The binder covered a mostly helical surface of a bacterial SDR family NAD(P)-dependent oxidoreductase, where a cluster of arginines lay beside a hydrophobic patch bearing a tryptophan. All structures and all effects on binding described here came from computation, not from experiment.

Target sequence: MPDQPTTSCNYLVVGATSGIARALVRQLADDSLRRGTACGFVLAGRDGDELERLAADLRTRAGAAVSAVATCKFDAGAIDTIPAFFAEAAVALPGGLQELVLCHGWLPDAEGSKRDPAVMRQLIDVNYTSAVIVLELAAAHFERQGTGAITGISSVAGDRGRQSNYPYGASKAALSAYLQGLRNRLYHRGIPVLTVKPGFTDTAMTWGRISSDSPLNASPQRVAGHIARAMRRRRNVIYTPWFWRVIMLVFTSLPESIFKRLKT

Starting minibinder, 74 residues: MDDLEEMKKLAKKVKDISPSLSKIIKEIIDDFIDDVDDDDGDDDEEDKEQDYEIMPELLELLKLIVKLKKKKKR

Co-folded model of the target and the binder:
């Protein structure tokens, strides 16, 4: 029987069934066990069955370190429901909420995102508008509480528009800019905001130069470890894995006369 | 780790030419440490070896970017 945990941190995880989110909650639970602290999770998403399966995994994974797990329905497409969702999530666990982790998003087919106005609108609503509503509700909540932390999962795709994914990239650029402004607002309240920019493994993002055997392919577990450490260290912005910062520095440093000719 | 030290030297060298690029190189170093060099997990050892193998190529890309920034400043 491990010793009783001495501190507690409750996370609201929005988009909890995404690959990064699943790996991250497991990492946070394992970290709490190693450190002798307690954690709790409010797992939010659309798929109640998947949320309950993840909840069951967390309850057994780290023993007493995971003190409570709740699930809440969250539908990014139903933006009018988000204030009620947040009110429910904020009181779902004993001890309230200490951190928000915003992981939801949608990557539509590239052709649909460039041709279908409904897809164009939905992309912004899911990746930006719904995220902003959650972020503002959490920011106000943490400001009243006097403590908190926010982590938002953005993307390297937002750093510069590319022909292969610029509609998705535009939505993530907007989110990254919003998180940056929110960090500035919340700094004076001692509430950190972490922007996470994961890379992609598809050939369009990596210039077709990365094979399945490449060291640039990263498991969700590696990415989750990096994010968890960045959260603890109160980083402002990370690229994950780390080499994506170099890749994106190259992309953002190219003169427009060269960049406009690329077919990626 | 010779290549990590080279990155630190590069960040220091470029500071007077481009403070923003120096800051970015320091962020790359911090991300590398947080991602790879932390001892928190057993599955990190293979990633450490692979990442150190690509480090020389990434360092050369950084040096090229610094060289291009020097040319633009002129």
């Amino acid at each position: 029987m491990p010793d009783q945990p001495t501190t507690s941190c409750n996370y609201l995880v929005v988009g909890a069934t995404s690959g990064i989110a699943r790996a991250l909650v497991r990492q946070l639970a394992d970290d709490s066990l190693r450190r002798g602290t307690a954690c709790g999770f409010v797992l939010a998403g659309r798929d109640g069955d998947e949320l309950e399966r993840l909840a069951a995994d967390l309850r057994t994974r780290a023993g007493a370190a995971v003190s409570a797990v709740a699930t809440c329905k969250f539908d990014a497409g139903a933006i009018d429901t988000i204030p009620a969702f947040f009110a429910e999530a904020a009181v779902a666990l004993p001890g309230g909420l200490q951190e928000l982790v915003l992981c939801h998003g949608w990557l539509p087919d590239a052709e649909g995102s460039k041709r279908d106005p409904a897809v164009m609108r939905q992309l912004i609503d899911v990746n930006y508008t719904s995220a902003v509503i959650v972020l503002e509700l959490a920011a106000a909540h943490f400001e009243r509480q006097g403590t908190g932390a926010i982590t938002g999962i953005s993307s390297v795709a937002g750093d510069r528009g590319r022909q292969s994914n610029y509609p998705y990239g535009a939505s993530k650029a907007a989110l990254s800019a919003y998180l940056q402004g929110l960090r500035n607002r919340l700094y004076h309240r001692g509430i950190p905001v972490l922007t996470v920019k994961p890379g992609f493994t598809d050939t369009a993002m990596t210039w077709g130069r990365i094979s399945s055997d490449s060291p640039l392919n990263a498991s969700p577990q590696r990415v989750a470890g990096h994010i968890a450490r960045a959260m603890r260290r109160r980083r402002n912005v990370i690229y994950t894995p780390w080499f994506w910062r170099v890749i994106m520095l190259v992309f953002t440093s190219l003169p427009e006369s060269i960049f406009k000719r690329l077919k990626t | 780790m010779d290549d990590l030290e080279e990155m630190k030297k590069l960040a220091k060298k470029v500071k007077d030419i481009s403070p923003s690029l120096s800051k970015i190189i320091k962020e790359i170093i911090d991300d590398f440490i947080d991602d790879v060099d932390d001892d928190d997990g057993d599955d990190d050892e293979e990633d450490k070896e692979q990442d150190y193998e690509i480090m020389p190529e990434l360092l050369e890309l950084l040096k090229l970017i610094v060289k291009l920034k020097k040319k633009k400043k002129r």

The binder met this surface with its second and third helices and the acidic loop between them. Each candidate was made from, and compared with, the parent sequence, meaning the best design up to that point.

## Candidate 1: position 58

With Leu58 to Asp in place, the binder was predicted to underperform the parent sequence by a wide margin. Leu58, in the third helix, had rested against the target's Trp242, Phe243 and Val246. The candidate had no reliable bound structure, probably because burying a carboxylate among nonpolar side chains strips it of water without offering a partner. The mutation was dropped.

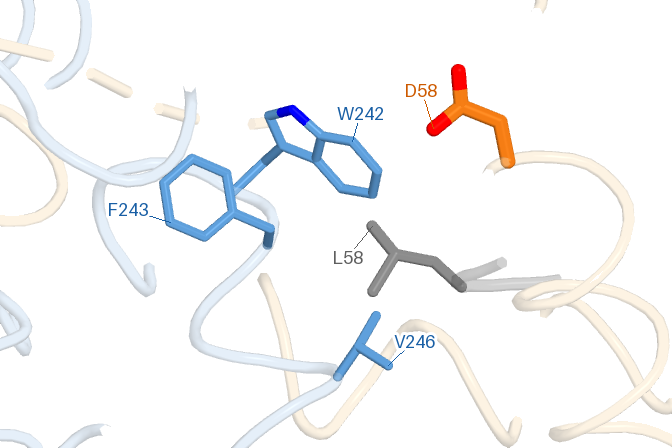
Leu58 to Asp laid onto the parent's pose near target Trp242, Phe243 and Val246, with the old side chain gray, the new one orange and target residues blue. Here and below, any dashes link polar atoms that lie close in one sampled model; the discussion ignores those that don't recur across predictions.

## Candidate 2: positions 31, 34, 35 and 50

Checked in silico, Asp31 to Glu, Asp34 to Leu, Asp35 to Glu and Gln50 to Phe together looked like a severe downgrade. These second-helix aspartates had formed salt bridges with the target: Asp31 with Arg235, Asp34 with Arg233 and Arg235, and Asp35 with Arg222. Gln50, in the third helix, had touched target Pro215. Lengthening or removing the acids may have disrupted this network, but the model could not place the binder with confidence, and no mutation could be singled out. None was kept.

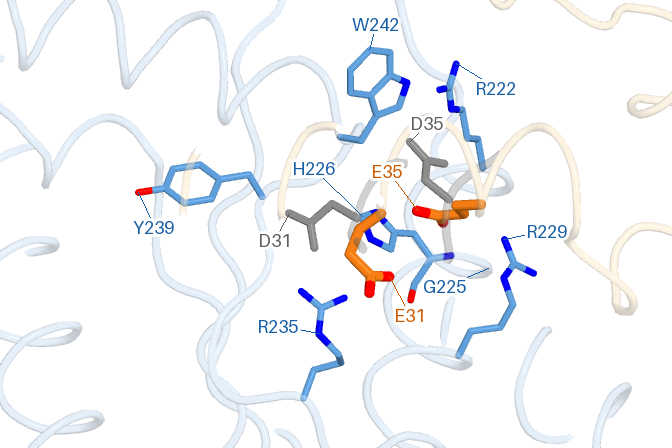
Asp35 to Glu and Asp31 to Glu laid onto the parent's pose, with target Arg222, His226, Arg229, Arg235, Tyr239 and Trp242.

## Candidate 3: position 65

Predicted affinity following Ile65 to Asp turned out much lower. Ile65, further along the third helix, had covered the target's Leu249 and Val250. No dependable complex emerged, plausibly because a short, charged side chain could not shield that greasy surface. The parent sequence stood.

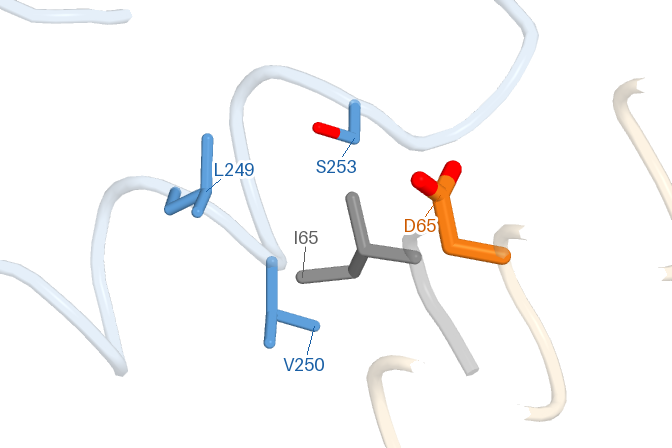
Ile65 to Asp laid onto the parent's pose, beside target Leu249, Val250 and Ser253.

## Candidate 4: positions 24, 38, 43 and 55

Carrying Ile24 to Leu, Asp38 to Glu, Asp43 to Asn and Met55 to Val, the binder fell far short of the parent sequence in the prediction. Ile24 had lain against target Arg245 and Leu249, and Met55 against target Trp242. In the loop, Asp38 had paired with target Arg229, while Asp43 had no lasting partner. The binding mode became uncertain, and the old contacts did not reveal which of these conservative mutations mattered. All were discarded.

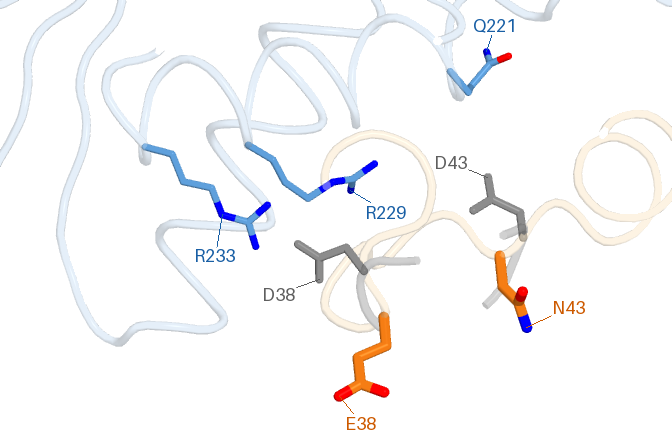
Asp38 to Glu and Asp43 to Asn, with target Gln221, Arg229 and Arg233.

## Candidate 5: position 28

Ile28 to Thr looked like an upgrade in silico. In the second helix, Ile28 had contacted the target's Trp242, Arg245 and Val246, whereas threonine touched only Trp242. Binder Asp38 also lost its salt bridge to target Arg229, and binder Ile54 left target Pro215. These losses did not explain the gain, though a smaller, more polar residue may have suited the border between the charged and hydrophobic regions. This became the parent sequence.

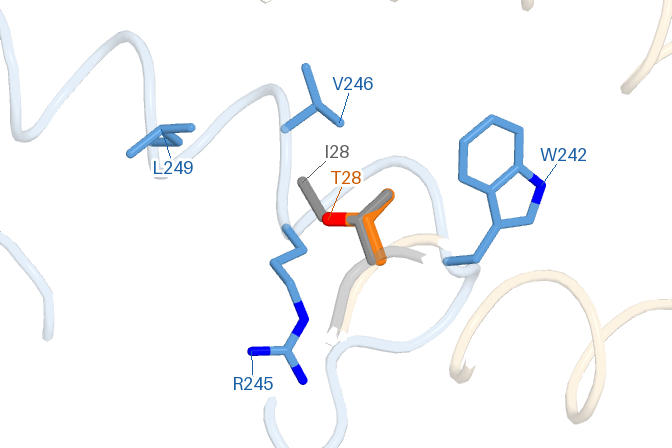
Ile28 to Thr, with target Trp242, Arg245, Val246 and Leu249.

## Candidate 6: position 42

Computed affinity following Asp42 to Thr was essentially unchanged. The loop aspartate had no persistent target contact, and threonine only grazed target Gln27. Binder Asp51 lost its hydrogen bond to target Trp242 at no evident cost. The mutation was not adopted.

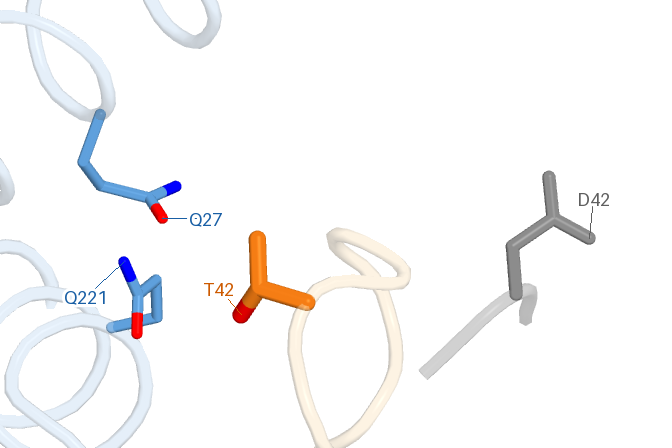
Asp42 to Thr, with the old binder laid onto the new pose and target Gln27 and Gln221 drawn.

## Candidate 7: position 30

With Asp30 to Met in place, the binder was expected to match the parent sequence. Asp30, in the second helix, had only brushed target Arg235. Met30 made a backbone hydrogen bond to that arginine, a bond that needs no particular side chain, and binder Ile54 regained target Pro215. Neither brought a clear benefit, and Asp30 stayed.

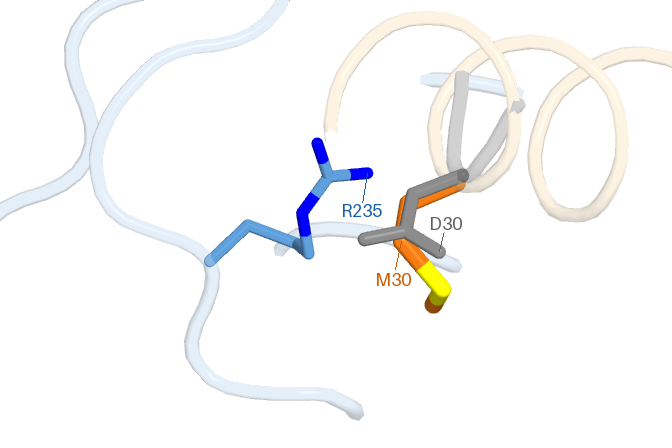
Asp30 to Met, beside target Arg235.

## Candidate 8: position 30

Checked in silico, Asp30 to Leu looked like a wash. Leucine leaned on target Arg235, which aspartate had hardly reached, while binder Asp34 stopped packing against target Arg233. Since methionine and leucine were both tolerated, the charge at position 30 appeared dispensable. The parent sequence was retained.

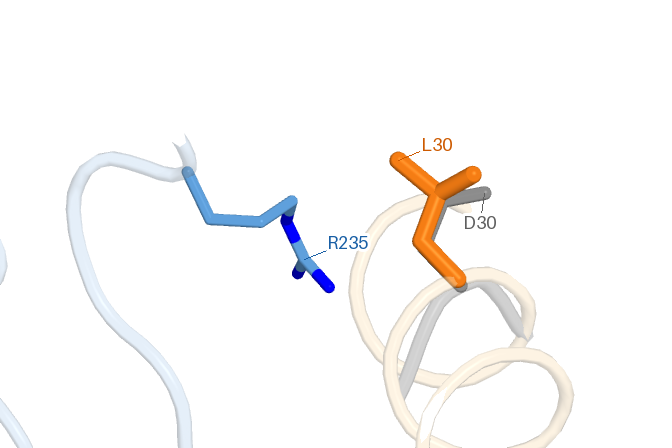
Asp30 to Leu, beside target Arg235.

## Candidate 9: position 31

Predicted affinity following Asp31 to Glu dropped sharply. In the parent sequence, Asp31 had sat against the target's His226, Ile238 and Trp242, bridged Arg235 and Arg245, and hydrogen-bonded to the Tyr239 backbone. Glutamate kept most of this but lost His226 and Arg235, while binder Asp38 gained a salt bridge to target Arg233. The extra methylene may have left the negative charge poorly placed in an enclosed site. The mutation was rejected.

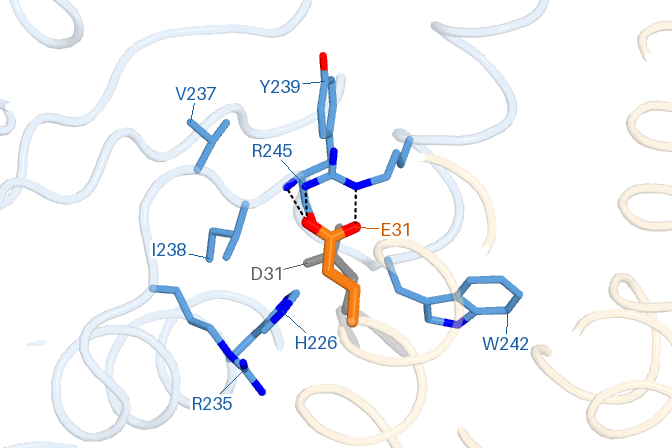
Asp31 to Glu, with target His226, Arg235, Ile238, Tyr239, Trp242 and Arg245.

## Candidate 10: positions 32, 34, 36 and 62

With Phe32 to Met, Asp34 to Glu, Val36 to Ile and Leu62 to Arg in place, the modelled binder badly underperformed the parent sequence. Phe32 had contacted target Trp242, Asp34 had bridged target Arg233 and Arg235, and Val36 had skimmed target Arg222 and Trp242. Leu62 had covered target Val246, an unlikely home for arginine's charge. With no trustworthy complex and the mutations combined, that remained only one possible cause. The set was dropped.

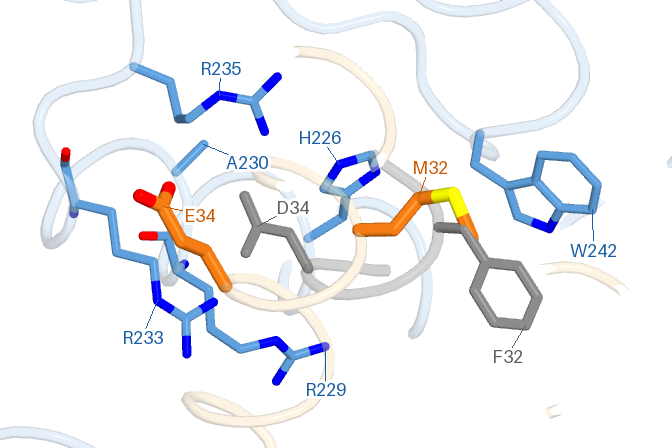
Asp34 to Glu and Phe32 to Met laid onto the parent's pose, with target His226, Arg229, Arg233, Arg235 and Trp242.

## Candidate 11: position 54

Ile54 to Leu made no real difference in silico. Both isomers sat against target Phe243 from the third helix, suggesting that either hydrophobic shape would serve. Binder Asp38 recovered its salt bridge to target Arg229 without a discernible benefit. Ile54 remained.

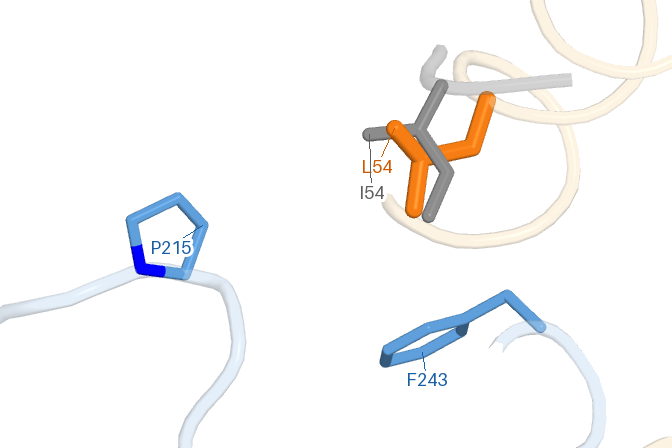
Ile54 to Leu, with target Pro215 and Phe243.

## Candidate 12: positions 24, 35, 51 and 62

Expected affinity following Ile24 to Glu, Asp35 to His, Asp51 to Glu and Leu62 to Tyr turned out far lower. Ile24 had contacted target Arg245 and Leu249, and Leu62 target Val246. Asp35 and Asp51 had each paired with target Arg222 and hydrogen-bonded to Trp242, Asp35 through the tryptophan's backbone. No convincing bound arrangement was found. Added polarity on the hydrophobic patch or the loss of an acid could have been responsible, but the effects were inseparable. None went forward.

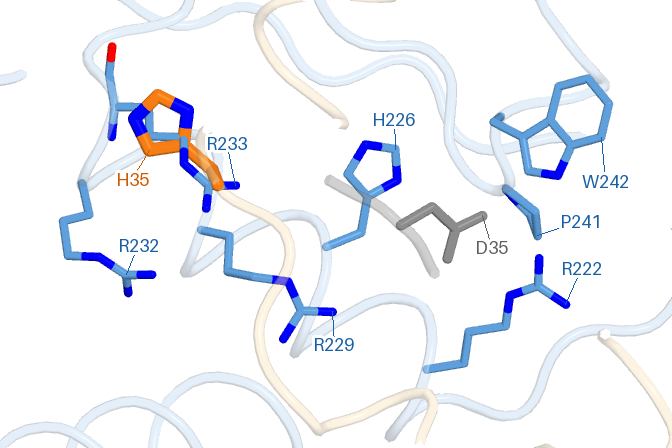
Asp35 to His laid onto the parent's pose, with target Arg222, His226, Arg229, Pro241 and Trp242.

## Candidate 13: position 55

With Met55 to Leu in place, the binder was predicted to equal the parent sequence. Like methionine, leucine reached from the third helix to target Trp242, and its similar size and nonpolar character presumably let it do the same job. The parent sequence was left as it was.

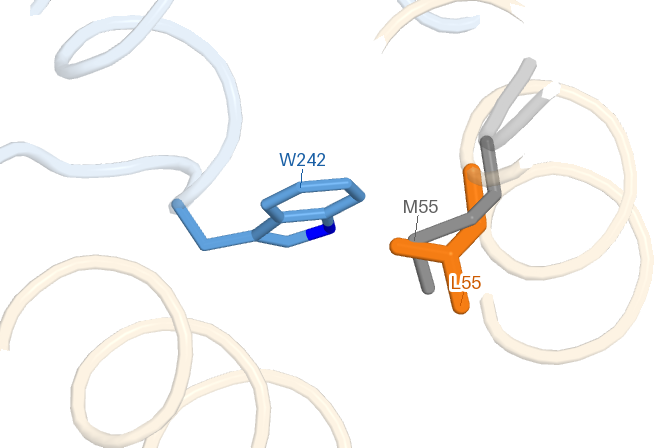
Met55 to Leu, beside target Trp242.

## Candidate 14: position 58

Checked in silico, Leu58 to Met looked like an improvement. Methionine kept leucine's contacts with the target's Trp242, Phe243 and Val246, and binder Leu61 now settled against Val246 too. The flexible, unbranched side chain may have let the third helix fit more closely while preserving the nonpolar character that aspartate had removed. This became the parent sequence.

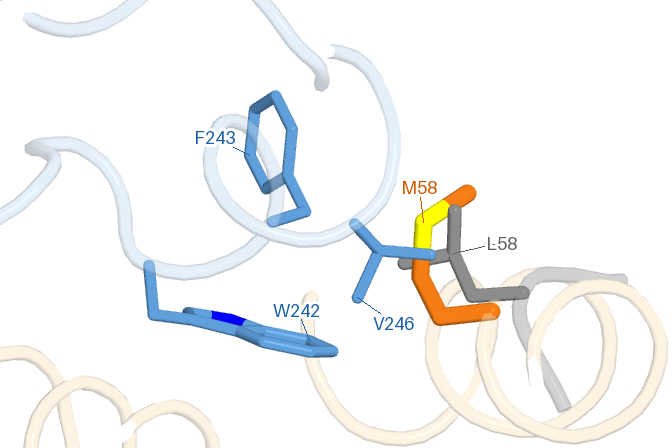
Leu58 to Met, with target Trp242, Phe243 and Val246.

## Candidate 15: position 32

Modelled affinity following Phe32 to Trp stayed about the same. Either ring lay against target Trp242 from the second helix. The larger indole found no new partner, so the site seemed to allow extra bulk without rewarding it. Phe32 was kept.

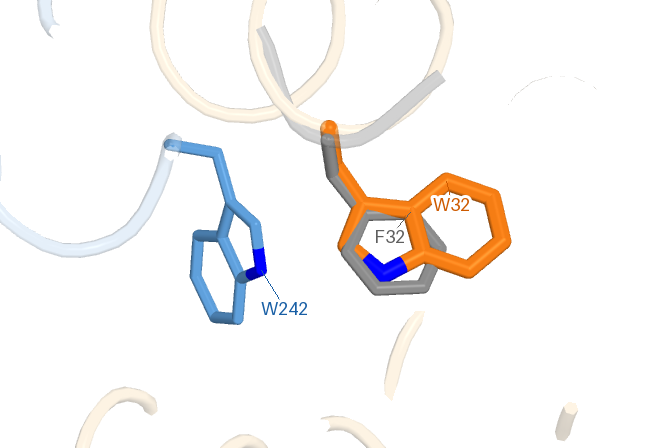
Phe32 to Trp, beside target Trp242.

## Candidate 16: position 42

With Asp42 to Thr in place, now alongside Met58, the binder again matched the parent sequence in the prediction. Neither residue held a consistent target contact, as might be expected of an exposed loop position. The mutation was not taken up here.

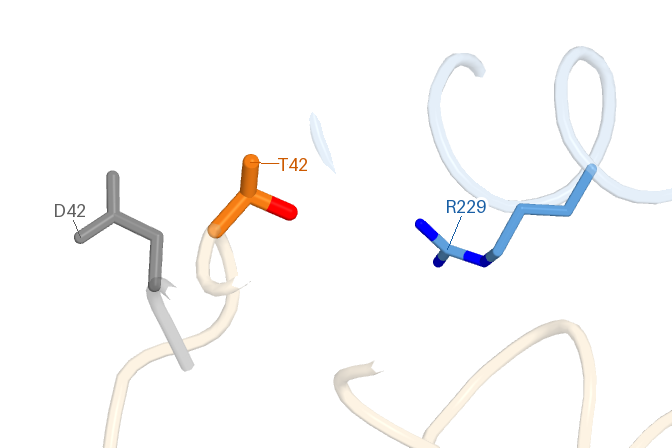
Asp42 to Thr, with target Arg229.

## Candidate 17: positions 27, 42, 51 and 55

Checked in silico, Glu27 to Asp, Asp42 to Thr, Asp51 to Ser and Met55 to Leu together looked like an upgrade. Asp27, in the second helix, preserved the salt bridge to target Arg245. Ser51, in the third, exchanged a salt bridge to target Arg222 for a hydrogen bond, kept its hydrogen bond to target Trp242 and now packed against that residue. Leu55 stayed on the same tryptophan, and Thr42 remained free.

Elsewhere, binder Asp47 paired with target Arg222, while binder Asp37 touched target Arg229 and binder Asp40 formed a salt bridge with it. The small serine may have allowed the acids to rearrange. Thr42 and Leu55 had each been neutral alone, which hinted at positions 27 and 51, but neither was tested separately. All four mutations entered the parent sequence.

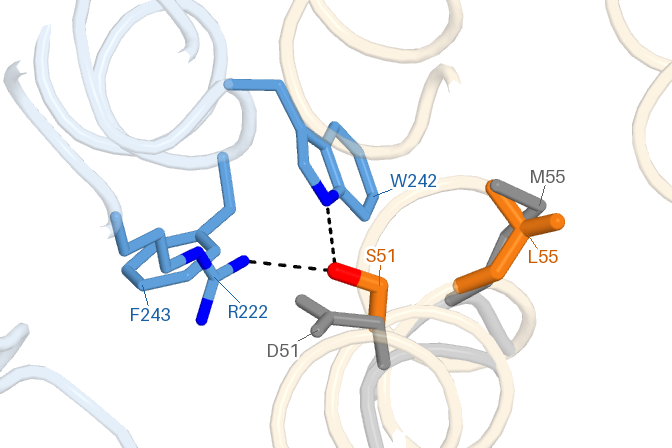
Asp51 to Ser and Met55 to Leu, with target Arg222, Trp242 and Phe243.

## Candidate 18: position 31

Predicted affinity following Asp31 to Gln turned out roughly unchanged. Glutamine retained the target's Ile238, Trp242 and Tyr239 backbone contacts, lost His226 and Arg235, and hydrogen-bonded to Arg245 in place of a salt bridge. Binder Asp47 gained a hydrogen bond to target His226, while binder Asp30 lost its bond to target Arg235 and binder Asp35 its bonds to target Arg222 and Arg229.

Glutamate had also lost His226 and Arg235, so those contacts alone could not explain its penalty. A neutral amide may be easier to accommodate than a displaced charge, although the parent sequences differed. Asp31 stayed.

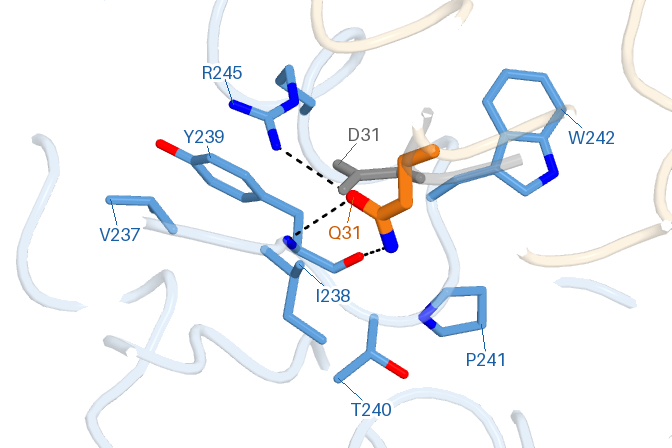
Asp31 to Gln, with target Ile238, Tyr239, Trp242 and Arg245.

## What the predictions favored

Candidate 17 was the best design overall, with a confidently modelled interface and far better predicted binding than the start. It carried Glu27 to Asp, Ile28 to Thr, Asp42 to Thr, Asp51 to Ser, Met55 to Leu and Leu58 to Met.

Final sequence: MDDLEEMKKLAKKVKDISPSLSKIIKDTIDDFIDDVDDDDGTDDEEDKEQSYEILPEMLELLKLIVKLKKKKKR

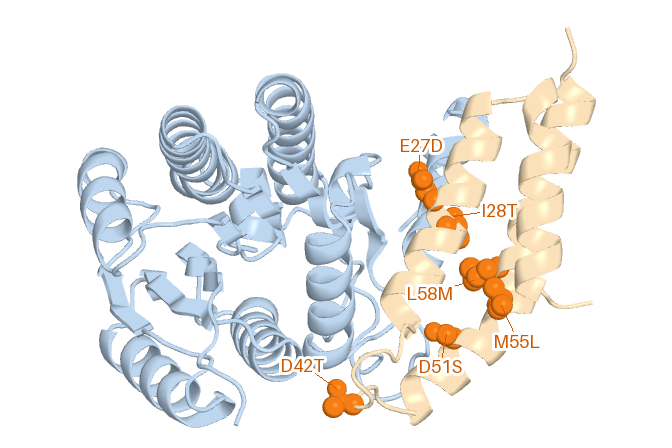
The whole final complex, with the target pale blue, the binder pale orange and side chains that differ from the start as orange spheres.

The predictions favored nonpolar cover over the target's Trp242, Phe243, Val246, Leu249 and Val250, supplied by binder positions 21, 24, 32, 54, 55, 58, 61, 62 and 65. Methionine was preferred at 58, while 32 accepted Phe or Trp, 54 Ile or Leu, and 55 Met or Leu. Beside target Trp242, small polar residues fitted well: threonine at 28 and, as part of a combination, serine at 51.

The target's arginines were met by binder aspartates at 27, 31, 34, 35 and 47 and in the loop. Position 31 accepted aspartate or glutamine, whereas 30 and 42 were indifferent to the mutations tried. Additional contacts did not by themselves signal better predicted binding. The clearest things to avoid were aspartate at 58 or 65 and glutamate at 31, and the combinations that altered Asp34 or Asp35 also fared poorly, although their causes were never isolated.